The target is a helix-turn-helix domain-containing protein, with this sequence: MDTVGSRLRFRRKQKKLTQRDVAKWAGVSASAVTQWESDLTKLSGENLILVCKCLLCSPEWLVFGTGDIENGININLISAREVPLISWVQAGNWTEVIGNPSNELVKTTRKLSDSAFALRVKGDSMTSSLELSIPEGSIVIVEPEYGFVDQANGKIVVAQTVSGGEATLKKLAIDPPYSYLIPLNPAFKPIEVNQDTNLIGIVKQIIIDL

Our starting design is a 68-residue minibinder: ERERARFREEGMVLDLRREDRVWRGEVTFRDRRTGAWRFLLAEYPAPPSVPRWAVARLVFFLARAVAR

Predicted complex (target, then binder):
């Protein structure tokens, strides 16, 4: 078995699968599998990973013919993007003045709009001994395109409470006829939502470096 | 108790750590077809006798195979 295609065919037959079975698993045509097995096209990308999972074999063995067929290195491919790390002042004015942030970039695997950004937590208003704590120095990834406000109920949000001021990090609680921005740290007081409150976005990810 | 190392090859950055008996790697690279940044995650329960440089070489070979 000198080629990727020959090892692919060998393992497929060993697992008693047809080329169509492998194609169905990988989300490709049966002709794609035939071409891989004939070494006419290169098995790469996500297809390589999916085929290895289908055939219960190591990518090292399939690609290079080395190592154990089953017990070896395992790999996964994840799409990622970068969002700008901005200041709390910028966050408060994000929709009006953010045109060209030159700051540090934060990598994320979350599905986010083009308007997404990151903030570094300062202070201890979201520090808590309860189930959720967002300690100082944490990174929060914020999605500003959230549709309707009721979708943010119970979520951690970034909001501006004073026009032209800095944004703040709080938990939104909607309890009609009132809404509140609640710090996770009980030593800090909730803020009632009013007509001056601007909900900037919903926190989608918290990154804590230990 | 944890071993960490970073390796760089043409357009790829590998962060490699060992947790107990398992190597865990993360390769950051640019997908040549789409221009998007991608992460390849690797787990390798290699014997202790396998040096970290050999693990890194294997991870990079697989990352190049995936990236093409």
């Amino acid at each position: 078995m000198d080629t990727v295609g020959s090892r692919l065919r060998f393992r497929r037959k060993q697992k008693k699968l047809t080329q169509r079975d492998v194609a169905k698993w990988a989300g490709v045509s049966a002709s794609a599998v035939t071409q891989w097995e004939s070494d006419l096209t290169k098995l790469s990308g996500e297809n390589l990973i999916l085929v290895c999972k289908c055939l219960l074999c190591s990518p090292e063995w399939l690609v290079f013919g080395t190592g154990d067929i089953e017990n070896g290195i395992n790999i996964n491919l994840i799409s990622a993007r970068e969002v700008p790390l901005i200041s709390w002042v910028q966050a408060g004015n994000w929709t009006e003045v953010i045109g060209n942030p030159s700051n540090e970039l934060v990598k994320t695997t979350r599905k986010l709009s083009d308007s997404a950004f990151a903030l570094r937590v300062k202070g201890d208003s979201m520090t808590s001994s309860l189930e959720l704590s967002i300690p100082e120095g944490s990174i929060v990834i914020v999605e500003p395109e959230y549709g309707f406000v009721d979708q943010a109920n119970g979520k951690i949000v970034v909001a501006q409470t004073v026009s032209g001021g800095e944004a703040t990090l709080k938990k939104l609680a909607i309890d009609p006829p009132y809404s509140y921005l609640i710090p996770l740290n009980p030593a800090f007081k909730p803020i009632e939502v009013n007509q001056d409150t601007n909900l900037i976005g919903i926190v989608k990810q918290i990154i804590i470096d230990l | 108790e944890r071993e960490r190392a970073r390796f760089r090859e043409e357009g790829m950055v590998l962060d490699l750590r060992r947790e107990d008996r398992v190597w865990r790697g993360e390769v950051t690279f640019r997908d040549r077809r789409t221009g998007a940044w991608r992460f390849l995650l690797a787990e390798y329960p290699a014997p202790p006798s396998v040096p970290r440089w050999a693990v890194a070489r294997l991870v990079f070979f697989l990352a190049r195979a995936v990236a093409r």

Let's look at the site, which has two parts. The binder's fourth strand runs alongside the target, making backbone hydrogen bonds to its N74, N76, I78 and A80. Next door, the binder's helix rests on a largely hydrophobic patch that includes the target's P59, V63, F64, I73 and I75. Every structure and binding change here comes from a computational model's assessment of the interface, and none is measured.

## Variant 1: Y44→V + R68→E

We begin with a pair of substitutions. The binder's Y44, on the fourth strand, lies against the target's G72 and I73, while its terminal R68 just grazes the target's S44. If both are engineered in, the target is predicted to find the binder a far looser partner. The model cannot place this variant reliably. Valine may cover I73 poorly, but we can't separate the two effects.

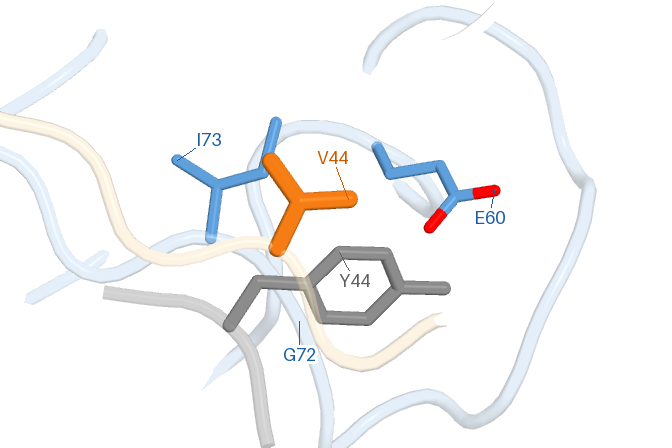
Y44→V, with the old side chain in gray, the new one in orange, and target residues E60, G72 and I73 in blue. Throughout, dashed lines are the polar contacts of just the one model drawn; the text goes by what most predictions agree on, which may be fewer bonds.

## Variant 2: L62→W

Over on the binder's helix, L62 nestles among the target's P59, V63, F64, I73 and I75. With tryptophan here, the binder likely ranks far below the running best, still our starting design. No dependable complex emerges; presumably the double ring is too bulky for this hollow.

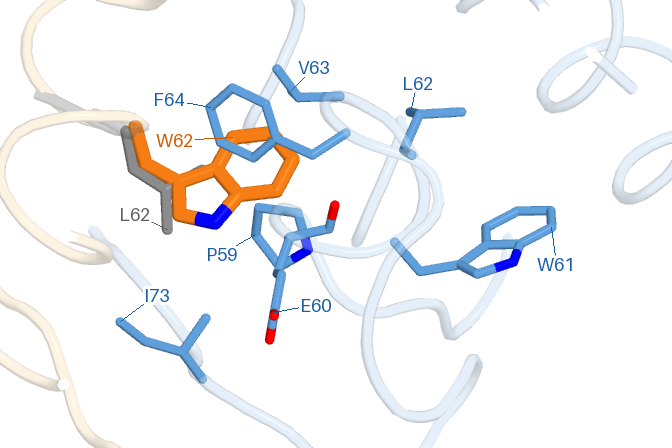
L62→W laid onto the earlier design's pose, near target residues including P59, V63, F64 and I73.

## Variant 3: R38→L + L62→K

Now that same leucine becomes lysine, and we also replace the strand's R38, which touches target L77 and hydrogen-bonds to target S79. The predicted direction for binding is steeply downward, with no trustworthy arrangement to inspect. Burying a charge among hydrophobic residues is a plausible cause, though losing the arginine could contribute.

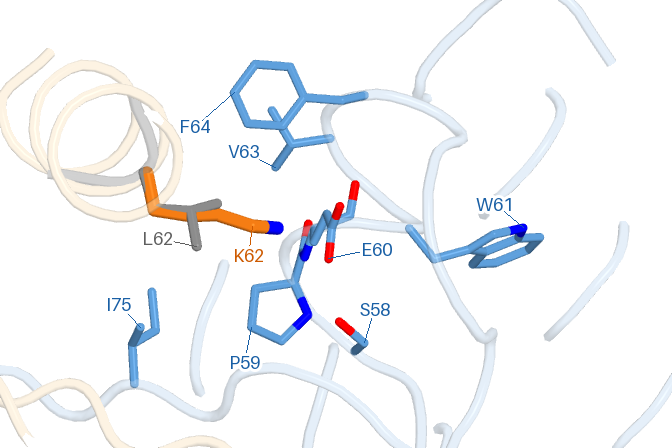
L62→K laid onto the earlier design's pose, near target residues including P59, V63, F64 and I75.

## Variant 4: L58→H

One helical turn away, the binder's L58 contacts the target's E60, F64 and I73. Following L58→H, modelled affinity decreases sharply relative to the running best. The binder's placement becomes uncertain, and I suspect a polar ring is a poor match for the greasy F64 and I73.

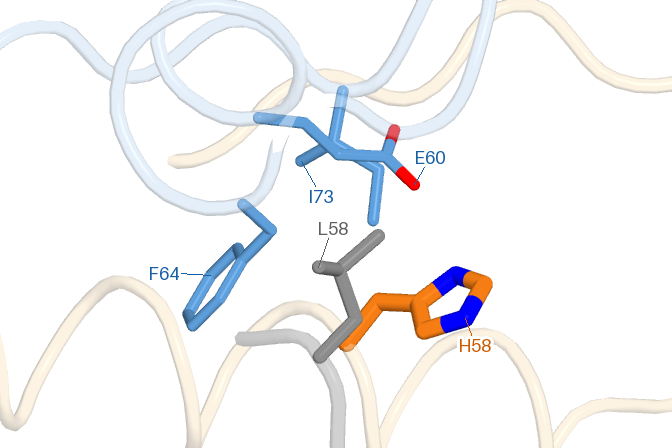
L58→H beside target residues E60, F64 and I73.

## Variant 5: A42→Y

Back on the strand, little A42 touches the target's I73. Introducing tyrosine greatly lowers the binder's expected affinity. We get no convincing pose, but a reasonable guess is that a space suited to a methyl group cannot take an aromatic ring.

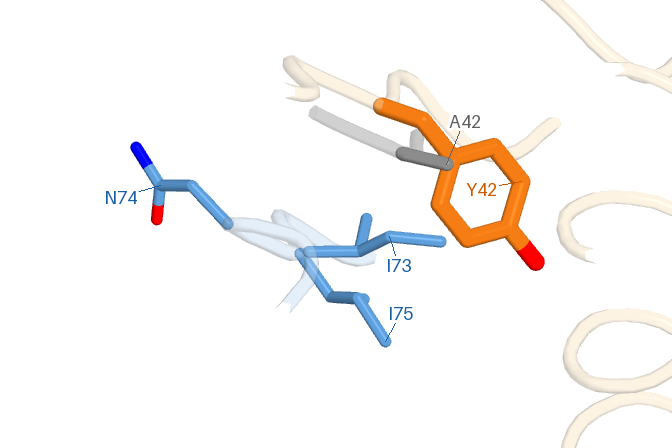
A42→Y beside target residues I73, N74 and I75.

## Variant 6: F39→Y

The strand's F39 makes a backbone hydrogen bond to target I78, and its ring meets the target's A80, K107 and T109. We modify it by one hydroxyl group, and predicted affinity holds about steady.

Tyrosine keeps the backbone bond and leans on I78 and A80. Elsewhere, binder V66 picks up target I49, while binder L62 loses target V63. It looks like an even trade, and the starting design remains the running best.

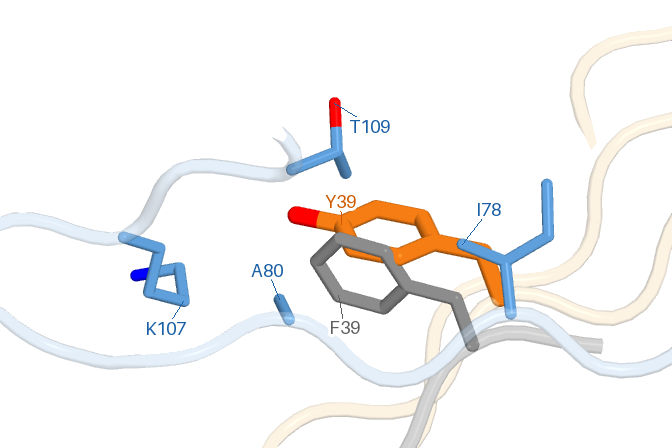
F39→Y among target residues I78, A80, K107 and T109.

## Variant 7: L41→N

Two residues along, L41 pairs its backbone with the target's N76 and rests against the target's I78. Put asparagine here, and the target is expected to find a looser partner. The model offers no firm pose. Asparagine can make the same backbone bond, so the likelier cost is lost hydrophobic contact with I78.

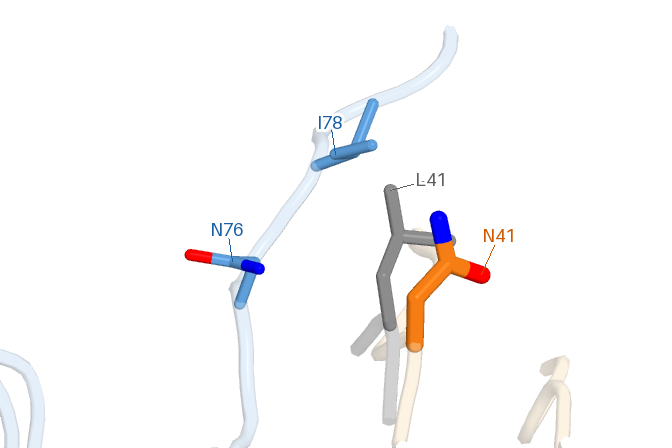
L41→N beside target residues N76 and I78.

## Variant 8: F39→Y + F61→R

Here tyrosine again replaces the ring that meets the target's A80, K107 and T109, and arginine replaces the helix's F61, which lies on target F64. With both, the binder likely ranks far above the running best, and we carry both forward.

Y39 keeps its backbone bond and touches target I78 and T109, and R61 still lies on F64. Binder R38 loses its hydrogen bond to target S79, and binder L62 its contact with target V63. These contacts don't explain the gain. Since tyrosine alone changes little, the arginine probably matters most.

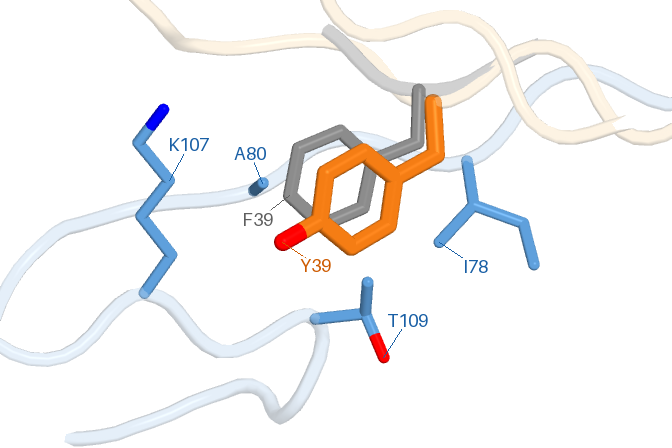
The F39→Y substitution of this pair, with target residues I78, A80, K107 and T109.

## Variant 9: E43→M + R61→I

On our new running best, the strand's E43 pairs its backbone with target N74, and R61 touches target F64. Make both hydrophobic, and computed binding heads a long way down. No reliable complex is left to examine. Either lost charge might matter, and this pair can't tell us which.

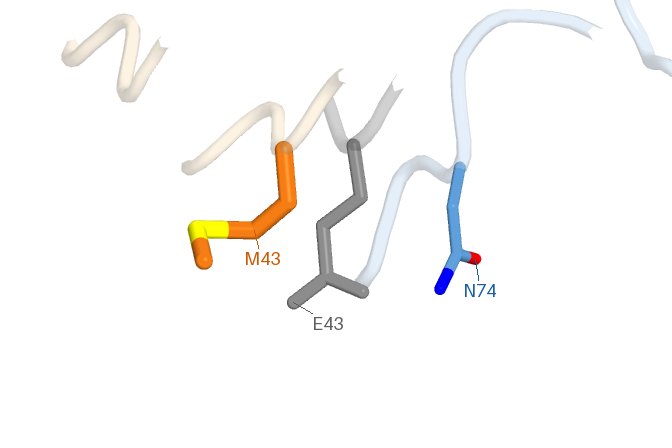
E43→M beside target residue N74.

## Variant 10: L40→Y

In the middle of the binder's strand, L40 sits against the target's I75. With tyrosine in its place, predicted affinity decreases greatly, and the model fails to settle on a pose. Perhaps, as we suspect at position 42, a large ring crowds the paired strands apart.

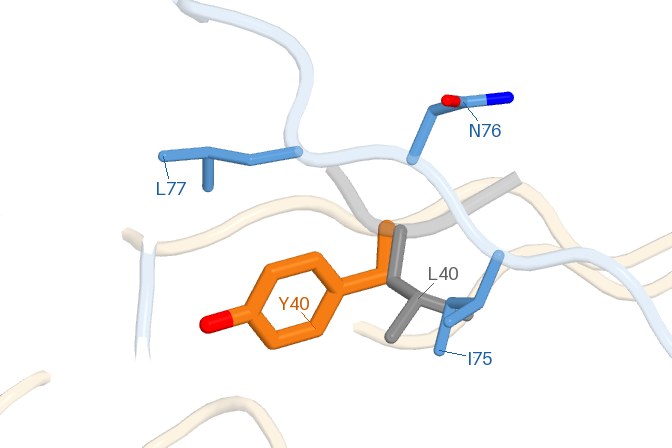
L40→Y beside target residues I75, N76 and L77.

## Variant 11: R68→Q

At the binder's tail, R68 only brushes the target's K42 and S44. Introducing glutamine raises predicted affinity, so this becomes the running best.

Q68 now hydrogen-bonds to K42. The likely logic is that arginine and lysine repel each other, whereas a neutral amide can approach and accept a hydrogen bond.

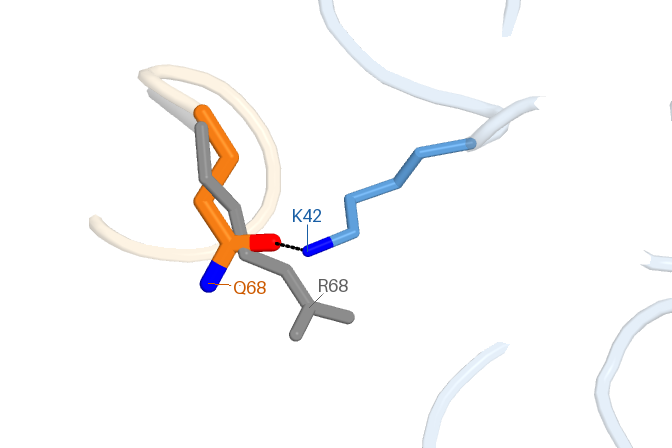
R68→Q near target residue K42, with the old binder laid onto the new pose.

## Variant 12: R33→S + V66→Q

R33, in a binder loop, hydrogen-bonds to target S44. V66, on the helix, makes a backbone bond to target G45 and touches both it and target L77. We modify the two together, and expected affinity falls heavily. There's no credible pose to consult. Serine may be too short to reach S44, or glutamine too polar for L77, or both.

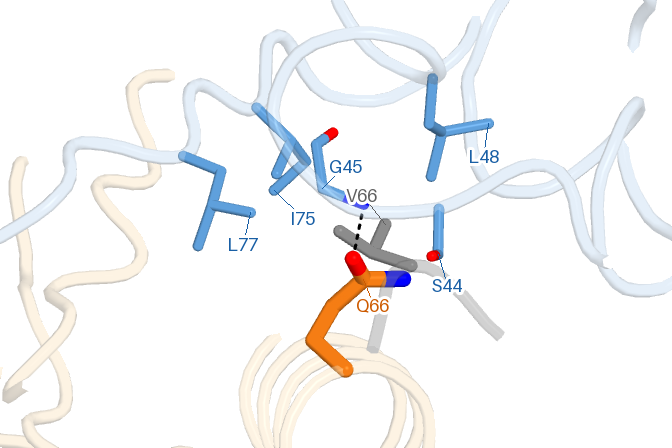
V66→Q among target residues S44, G45, L48, I75 and L77.

## Variant 13: L62→V

What about a smaller side chain at the binder's L62, which now contacts the target's P59, F64, I73 and I75? With valine engineered in, the target is predicted to find a much looser partner.

Yet valine touches all those residues, and target E60 too. Binder A65 gains target V63, binder V66 trades target G45 for I49, and binder F29 loses target L77. The contacts alone don't account for so large a drop; possibly valine fills the hollow less snugly, and it also tends to suit helices less well.

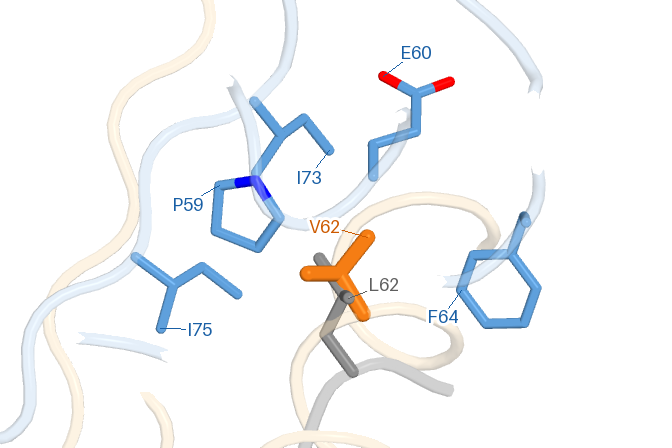
L62→V among target residues P59, E60, F64, I73 and I75.

## Variant 14: R61→F

Next, the binder's R61, resting on target F64, reverts to phenylalanine. This variant likely ranks far below the running best, which isolates the value of the arginine.

Phenylalanine still touches F64, and the binder's W37 and V66 even gain the target's K107 and I49, respectively. So packing offers no explanation. A positive charge may complement the target's nearby E60, although no salt bridge between them is modelled.

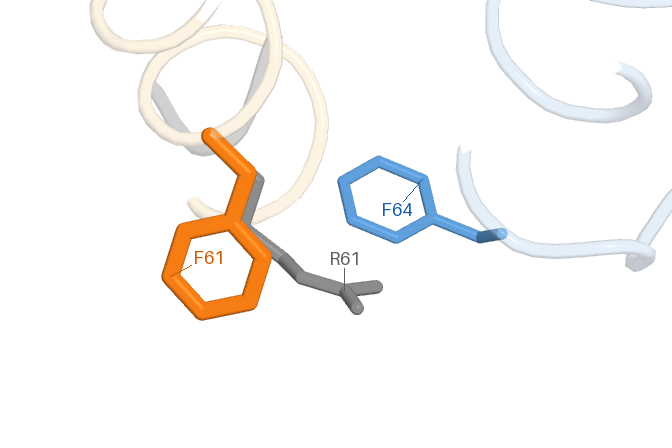
R61→F beside target residue F64.

## Variant 15: A65→L

Near the end of the binder's helix, A65 scarcely reaches the target's S44, G45 and V63. With leucine, the predicted direction for binding is upward, and we keep the substitution.

L65 contacts the target's L48, V63 and F64. It also takes over the backbone bond to G45 from binder V66, which leaves G45 and meets target I49. The longer side chain seems to fill hydrophobic space that alanine leaves empty.

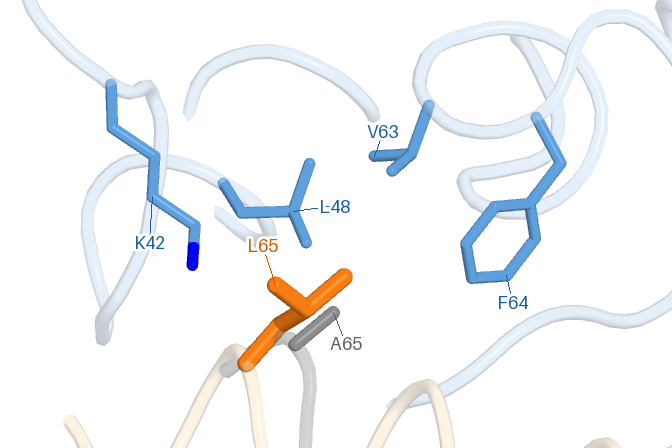
A65→L among target residues K42, L48, V63 and F64.

## Variant 16: R61→K

We return to the binder's R61, against target F64, this time with lysine. Computed affinity is roughly maintained, and the running best keeps its arginine.

Lysine also lies on F64, though binder L65 loses its own contact there. That fits the idea that a long, positively charged side chain is what counts at this position.

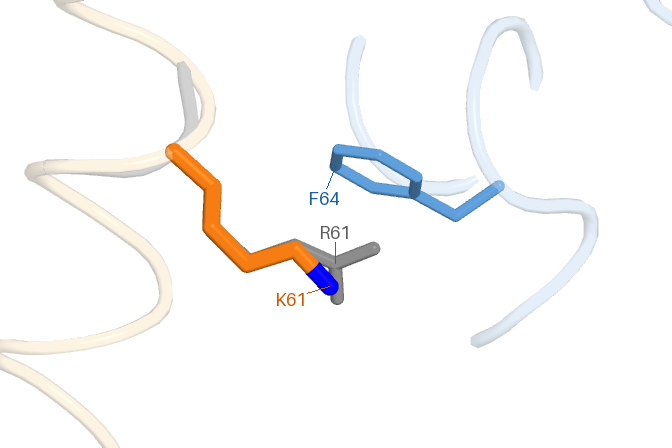
R61→K beside target residue F64, with the old binder laid onto the new pose.

## Variant 17: Y39→W + E43→N

Both of these sit on the binder's strand. Y39 currently touches the target's I78 and A80, and E43 pairs with the target's N74. Introducing the two substitutions lowers modelled affinity.

Both positions keep their backbone bonds, and tryptophan lies against the target's A80, K107 and T109. Reduced packing on I78 or the missing glutamate could be responsible; we can't single out either.

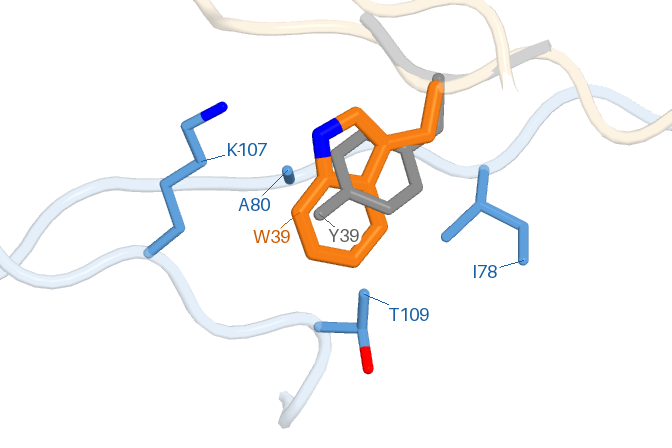
Y39→W among target residues I78, A80, K107 and T109.

## Variant 18: L62→F

The binder's L62, still among the target's P59, F64, I73 and I75, now becomes phenylalanine, and predicted affinity falls steeply.

The ring keeps those neighbors and adds the target's L48, E60 and V63. Binder A42 gains target I73, while binder L65 loses target F64. Touching more residues needn't mean fitting better: the ring probably disturbs how the helix sits.

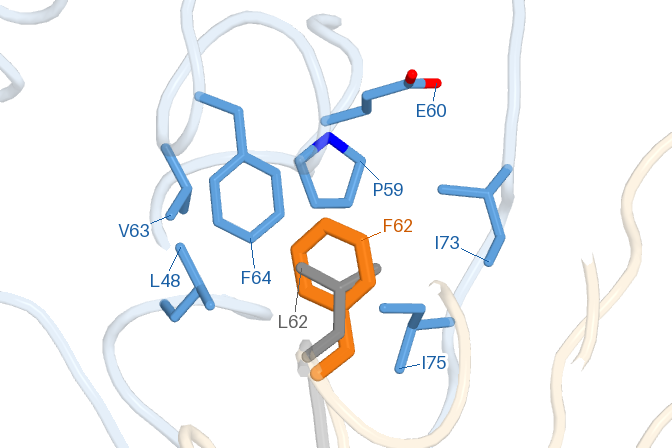
L62→F among target residues L48, P59, E60, V63, F64, I73 and I75.

## What the predictions favor

Our overall best is variant 15, carrying F39→Y + F61→R + A65→L + R68→Q: ERERARFREEGMVLDLRREDRVWRGEVTFRDRRTGAWRYLLAEYPAPPSVPRWAVARLVFRLARLVAQ

Its interface is modelled with confidence, and it is predicted to bind far better than the starting design.

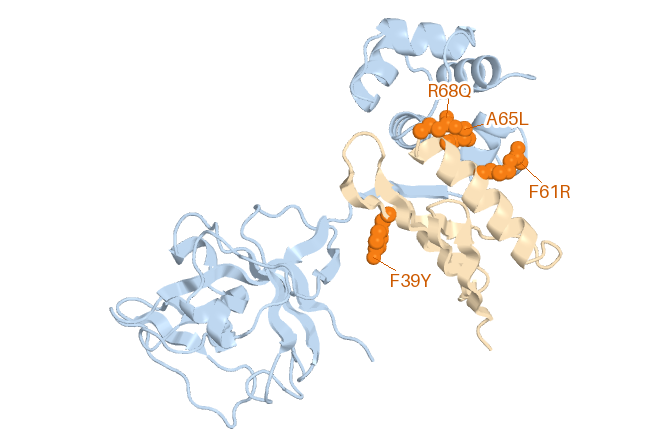
The whole final complex, with the target in pale blue, the binder in pale orange, and side chains that differ from the start as orange spheres.

So what does this target want? First, the predictions favor a binder strand paired with the target's N74, N76 and I78. On that strand, use phenylalanine or tyrosine at 39, leucines at 40 and 41, and a small residue at 42. Avoid tyrosine at 40 or 42, and polar asparagine at 41.

Second, they favor a helix presenting leucines at 58, 62 and 65 to the hydrophobic patch around target F64. Histidine fares poorly at 58, and position 62 looks especially exacting, with both smaller valine and larger aromatics strongly disfavored. Keeping the binder's Y44 and V66 is prudent, though we only see them changed in pairs.

Finally, they favor polar side chains around that core: positive arginine or lysine over phenylalanine at binder position 61, and neutral glutamine over arginine at 68, where it can hydrogen-bond to the target's K42.